# A three-helix minibinder against ZapB

The starting design is a 70-residue minibinder that sets three helices against the bacterial cell division protein ZapB.

Target sequence: MGFKDLVARLDDVLREHDKGKSLKRKELKRLQQELEKKQAKYRDQLKSGSSRETPAQTEVRLRVVEAQLAKLRDLMEEASL

Starting design: MREEVREFLEALRRVARAFSRSGDRTIRLDGVRILGEFIEEFLDNFPGELTEEELRALAREVDELKEMLD

Backbone model:
């Protein structure tokens, strides 16, 4: 239903990837806080079993957030934070 | 695996490969952010349950994207 739209949007990103914008330090910290909230939420859902989606799907969401956090932490260390 | 899932995974790979060519780590971080947002939106908008095969493929793709953009 919305999947073809997602692929089209990814192709748009592909065409403009070299125009990517660096996030400013404050934006990076806000992103980190948002991701940490998602990480805690998904961990809690796996622990409690209360989510309507399957645990395996929640595990994929958590894997995404952890990858983003790992990369974000590496970048913030390089920026002398 | 459903064709829509395969097409999505293939599109993710194409975008990740493009970002991976950048020597600028901030651009690669933006790639990790953008691709993560697309994966979340895909999961939010999928009308039914993904199969175990589809979830394994998606999990493997997340691992590959992390390595590619690292």
């Amino acid at each position: 239903m919305g999947f073809k739209d997602l692929v089209a949007r990814l192709d748009d990103v592909l065409r403009e990837h070299d125009k990517g914008k660096s996030l400013k330090r404050k934006e990076l910290k806000r992103l980190q806080q948002e991701l940490e909230k998602k990480q805690a939420k998904y961990r809690d859902q796996l622990k409690s079993g209360s989510s309507r989606e399957t645990p395996a799907q929640t595990e994929v969401r958590l894997r995404v957030v952890e990858a983003q956090l790992a990369k974000l932490r590496d970048l913030m260390e390089e920026a002398s934070l | 695996m459903r064709e829509e899932v395969r097409e999505f995974l293939e599109a993710l790979r194409r975008v990740a490969r493009a970002f991976s060519r950048s020597g600028d780590r901030t651009i690669r971080l933006d790639g990790v952010r953008i691709l993560g947002e697309f994966i979340e939106e895909f999961l939010d908008n999928f009308p039914g349950e993904l199969t175990e095969e589809e979830l394994r493929a998606l999990a493997r793709e997340v691992d590959e994207l992390k390595e590619m953009l690292d």

All structures and outcomes here are computed predictions, and none is measured at the bench.

Binder helix 1 lays F8, L12, V15 and F19 along target L6, L10, V13 and L14. Helix 2 reaches the same stretch through F38 and F42, while its L29, I39 and L43 follow the target helix from L75 back to Q57. Helix 3 continues along that helix, ending near target K71.

Below, residues belong to the binder unless labelled as the target's. Each mutant is built on the best design so far, and its changes carry forward only where stated.

## The flanking helices and their neighbours on helix 2

According to the prediction, A to Y at position 18 with F to E at position 38 makes the binder no better or worse at holding the target. Position 18 moves from target H17 to L14. F38 covers target L6, R9, L10 and V13, whereas glutamate keeps only L10. The contacts do not explain why losing so much packing is tolerated.

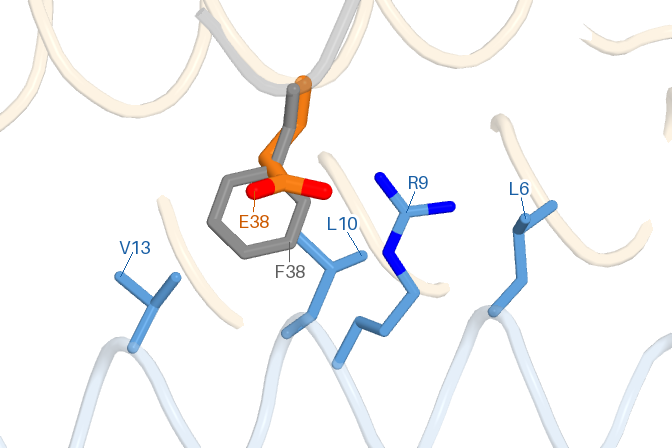
F to E at position 38 beside target L6, R9, L10 and V13, with the old side chain gray, the new one orange and target residues blue. Only one of the repeated predictions is pictured each time, with dashes for its possible hydrogen bonds; some don't hold up in repeat predictions, and the text doesn't count them.

Relative to the best design so far, E to Q at position 7 with A to L at position 59 does not appreciably alter the predicted association. Position 7 only grazes the target in either form. Leucine keeps the alanine's contact with target R63 and adds V60, but loop residues P47 and E49 lose their packing, which may offset any gain.

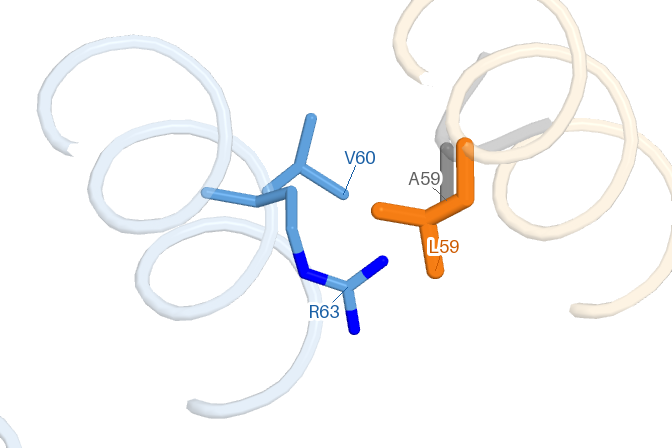
A to L at position 59, with target V60 and R63.

For D to P at position 30 with V to I at position 62, the predicted outcome is a loss of affinity. Isoleucine meets target R63 and V64 just as valine does, and position 30 gives up only faint contacts with target G20 and K21. Proline lacks a backbone amide hydrogen and may disturb helix 2, though neither change is tested alone.

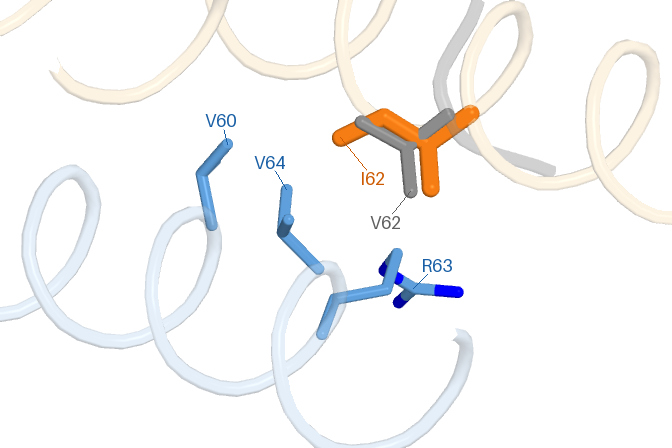
V to I at position 62, with target V60, R63 and V64.

The mutant with L to I at position 65 and D to S at position 70 is predicted to engage the target more strongly, and both changes are kept. Position 65 has no consistent target contact before or after. D70 makes a backbone hydrogen bond to target K71 but sits near the acidic target D74, while serine merely brushes K71. Relief of charge repulsion plausibly outweighs the lost bond, although I65 could contribute indirectly.

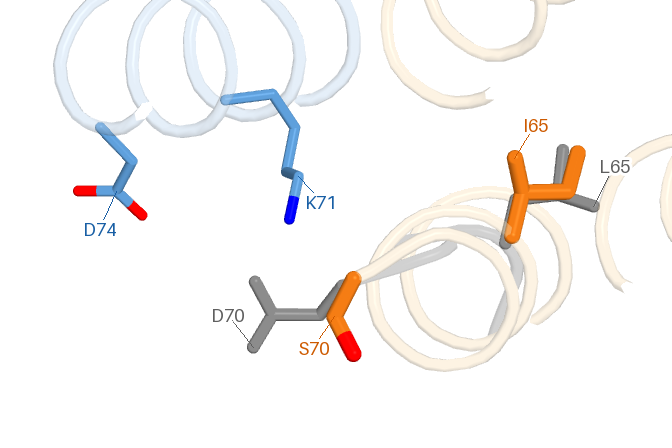
D to S at position 70 and L to I at position 65, with target K71 and D74.

## Along the target's nonpolar surfaces

Introducing G to H at position 36 and L to H at position 43 sharply decreases predicted affinity. Beforehand, G36 lies just within reach of target V64 and Q68, and L43 rests against target Q57, V60 and R61. The mutant cannot be placed reliably, so crowding at 36 and lost hydrophobic packing at 43 are only possibilities.

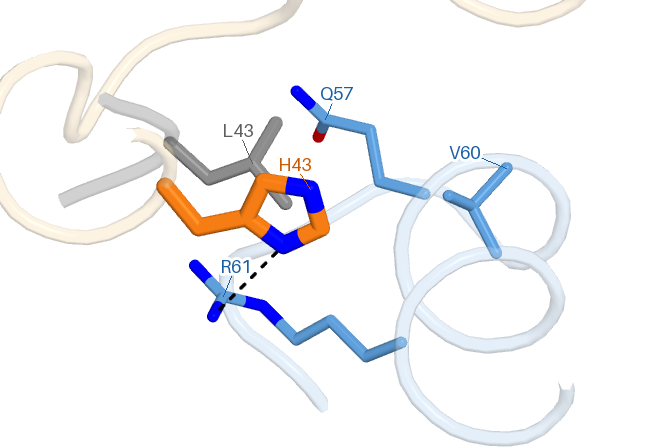
L to H at position 43, with target Q57, V60 and R61.

Changing L to K at position 12 and G to P at position 48 renders the binder far less potent in the prediction. L12 sits against target L10, which lysine hardly reaches, and a charged group probably suits this nonpolar spot poorly. Proline gains only a glancing contact with target Q57 and may restrict the loop.

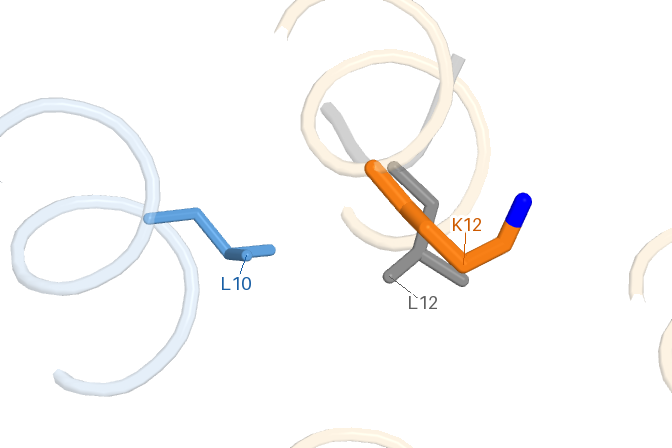
L to K at position 12, with target L10.

## Toward the target's C-terminus

According to the prediction, K to L at position 66 makes the binder worse at holding the target. Both side chains lean on target A67, so the local contact offers no explanation. Farther away, R33 loses its backbone hydrogen bond to target Q68 and L29 leaves target K71, suggesting that helix 2 sits differently.

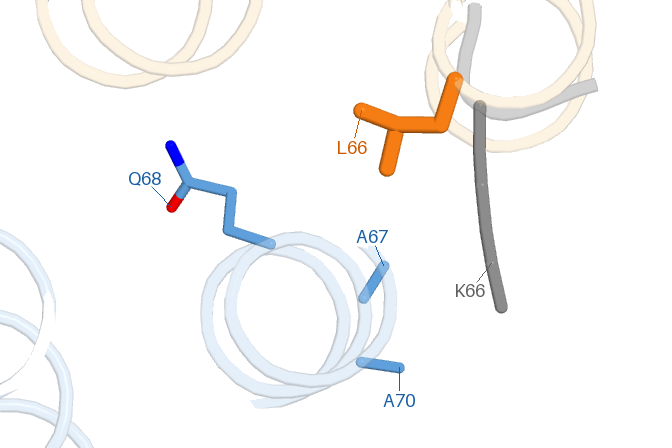
K to L at position 66, with target A67, Q68 and A70.

Relative to the best design so far, R to I at position 25 strengthens the predicted association and is carried forward. Arginine forms a salt bridge with target E78 but also brings positive charge close to target K71. Isoleucine instead nestles against target L75, E78 and A79. Nonpolar packing without the repulsion appears to be worth more than the salt bridge.

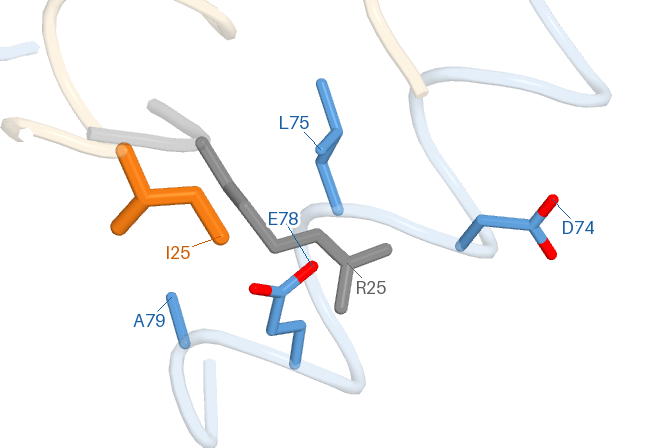
R to I at position 25, with target D74, L75, E78 and A79.

## The body of helix 2

For I to K at position 34 with F to L at position 42, the predicted outcome is a gain of affinity, and both changes are kept. Lysine largely gives up the isoleucine's contact with target V13. Leucine retains the phenylalanine's partners, target F3 and L6, and nearby F46 now reaches target G2. The smaller side chain may let the loop settle closer, but the gain cannot be assigned to either change.

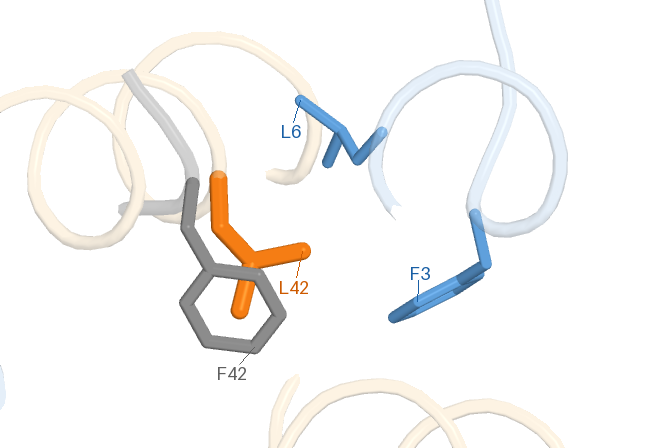
F to L at position 42, with target F3 and L6.

The mutant with L to E at position 43 is predicted to engage the target far less strongly than the best design so far. Leucine lies against target V60 and R61, while the mutant has no dependable bound arrangement. Although glutamate could in principle pair with the arginine, the site seems to need a hydrophobic side chain.

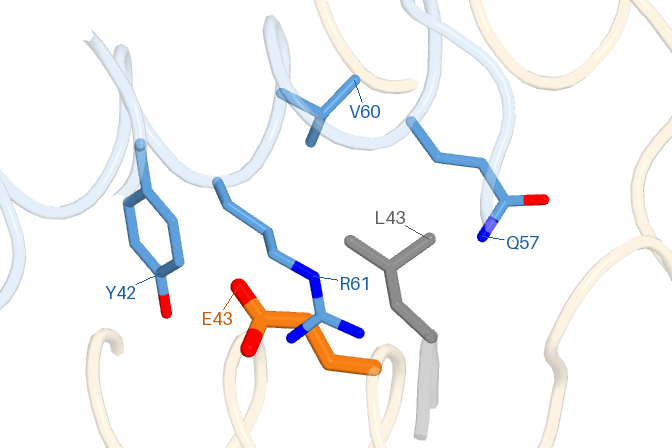
L to E at position 43, laid onto the earlier design's pose, with target Y42, Q57, V60 and R61.

Introducing V to N at position 32 decreases computed affinity. Valine fits against target A67, Q68 and K71 and makes a backbone hydrogen bond to Q68. Asparagine only skims these residues, and L29 loses target L75. A polar amide is probably a poor match for the carbon-rich surface that valine covers.

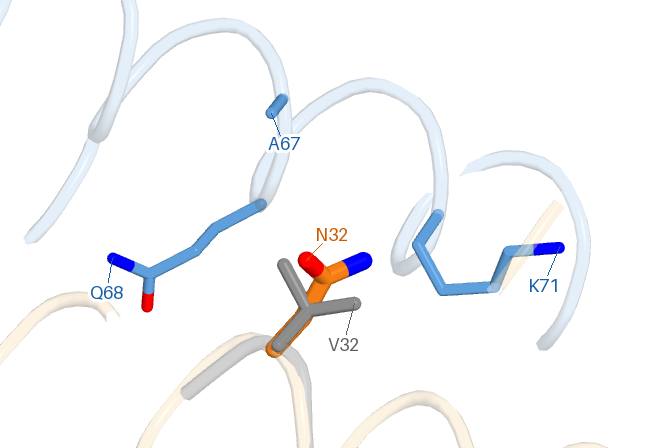
V to N at position 32, with target A67, Q68 and K71.

Changing R to L at position 33 and E to D at position 41 leaves predicted binding neither more nor less potent. Leucine preserves the arginine's packing against target L31 and its backbone hydrogen bond to target Q68. The shorter aspartate loses target L6 but keeps the salt bridge to target R9. The main interactions apparently survive at both positions.

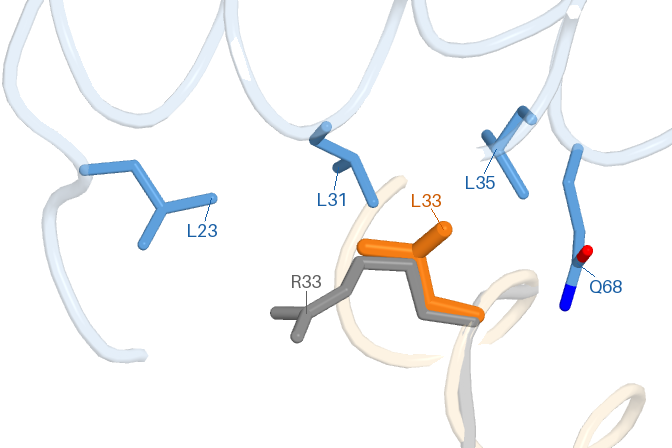
R to L at position 33, with target L23, L31, L35 and Q68.

According to the prediction, R to D at position 33 with L to I at position 58 makes the binder worse at holding the target. Position 58 stays on target V60. Aspartate still touches target L31 but, unlike arginine or leucine, lacks the backbone hydrogen bond to target Q68. A short, charged side chain may fit poorly here, though I58 could share the cost.

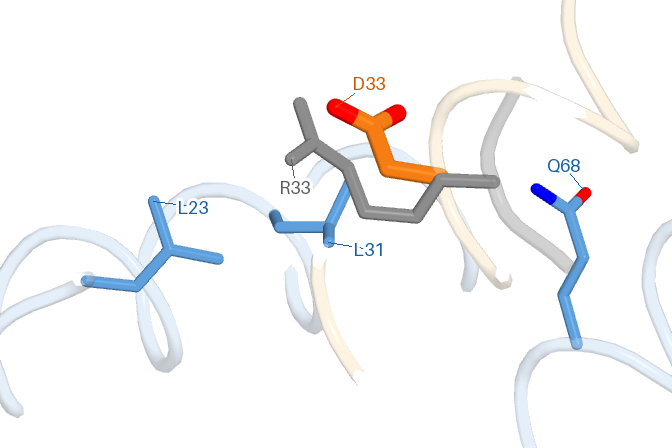
R to D at position 33, with target L23, L31 and Q68.

## Around the target's first helix and target R61

Relative to the best design so far, F to Q at position 19 with F to A at position 46 greatly weakens the predicted association. F19 covers target V13 and H17, whereas glutamine only grazes V13. Alanine at 46 keeps target F3 but loses G2, and G48 loses its backbone hydrogen bond to target Q57. Removing both rings probably loosens the two ends of this contact strip.

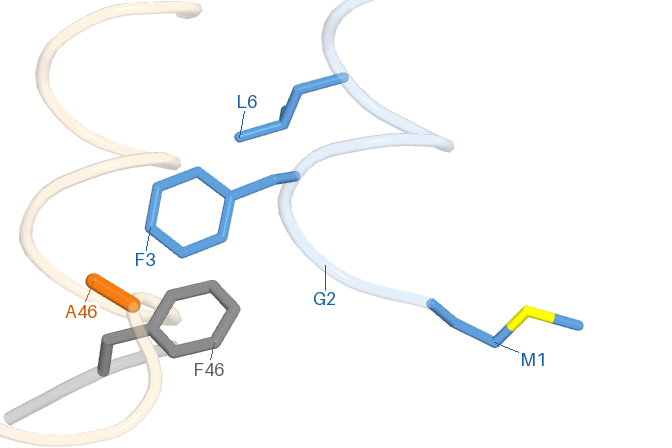
F to A at position 46, with target M1, G2, F3 and L6.

For V to Y at position 15 with F to Q at position 19, the predicted outcome is a large loss of affinity. Tyrosine adds target V13 to the valine's contacts with target L10 and L14, but glutamine retains just a faint contact with target H17. Q19 appears in both this mutant and the previous one, which points toward the missing ring without isolating it.

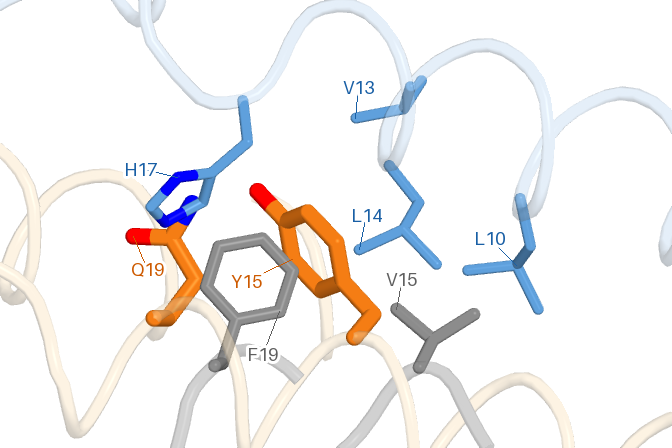
V to Y at position 15 and F to Q at position 19, with target L10, V13, L14 and H17.

The mutant with E to M at position 40 is predicted to engage the target about as strongly as the best design so far. Glutamate forms salt bridges with target K38 and R61 and a hydrogen bond to target Y42. Methionine instead lies against target Y42, R61 and V64, so packing seems to compensate for the lost polar interactions.

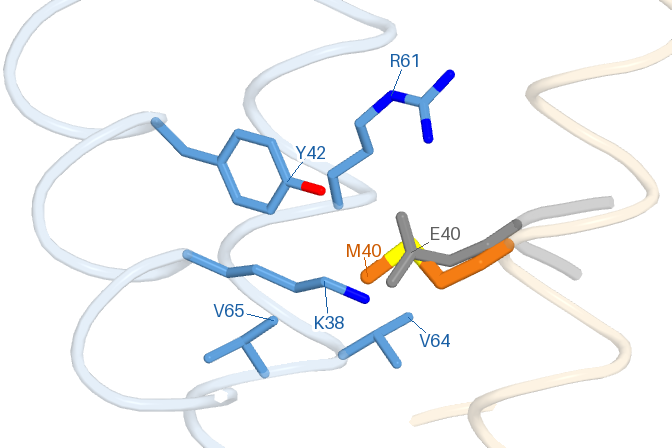
E to M at position 40, with target K38, Y42, R61, V64 and V65.

Introducing L to G at position 43 and D to R at position 44 steeply decreases predicted affinity. Glycine removes the side chain covering target V60 and R61, and arginine puts a positive charge where D44 pairs with that same R61. Either could be damaging, but no trustworthy bound structure emerges to show the new contacts.

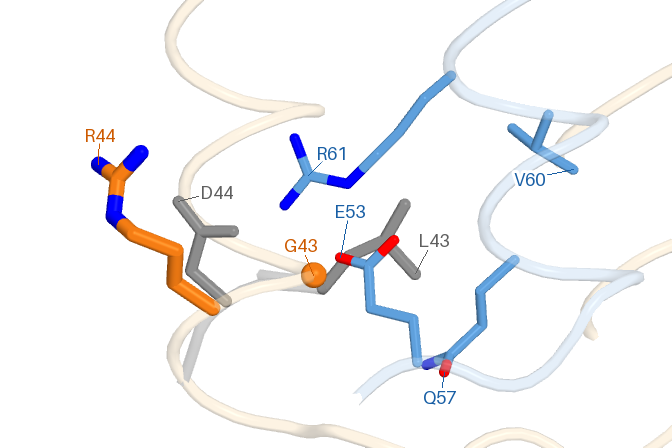
L to G at position 43 and D to R at position 44, with target E53, Q57, V60 and R61.

Changing A to Q at position 18 and E to W at position 52 renders the binder far less potent in the prediction. Tryptophan firms up a marginal contact with target A56. Glutamine trades target H17 for L14, but tyrosine does so too in a mutant with unchanged predicted affinity, so that shift alone is an unlikely cause. Here F19 also loses target H17 and F38 loses target L6, which may reflect a wider disturbance from either change.

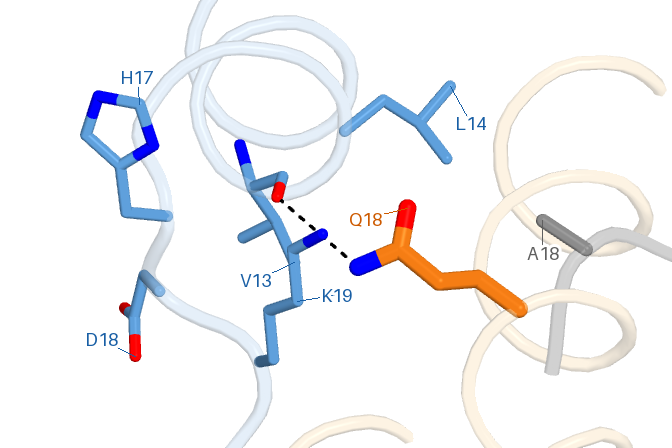
A to Q at position 18, with target V13, L14, H17, D18 and K19.

## The whole interface

The best design overall carries I25, K34, L42, I65 and S70. Its predicted binding is far better than the starting design's, and its interface is modelled with confidence.

Final design: MREEVREFLEALRRVARAFSRSGDITIRLDGVRKLGEFIEELLDNFPGELTEEELRALAREVDEIKEMLS

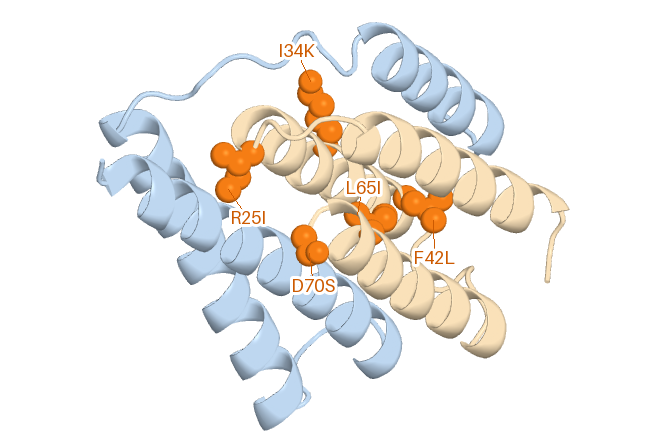
The final complex, with the target pale blue, the binder pale orange and side chains that differ from the start as orange spheres.

The predictions favor hydrophobic side chains along the target's last helix. The clearest case is L43 against target V60 and R61, since every mutant replacing it fares far worse. Single changes also favor valine over asparagine at 32, isoleucine over arginine at 25 and, as an exception, lysine over leucine at 66. Near the target's N-terminus, paired changes suggest keeping a nonpolar L12 and aromatic F19 and F46, while leucine suffices at 42.

Among polar contacts, the favored design pairs E41 and D44 with target R9 and R61. Position 40 accepts glutamate or methionine, and position 33 accepts arginine or leucine, both preserving the backbone hydrogen bond to target Q68. The predictions argue against polar side chains at 32 and 43 and, more tentatively, against proline within helix 2 and like charges beside target K71 or D74.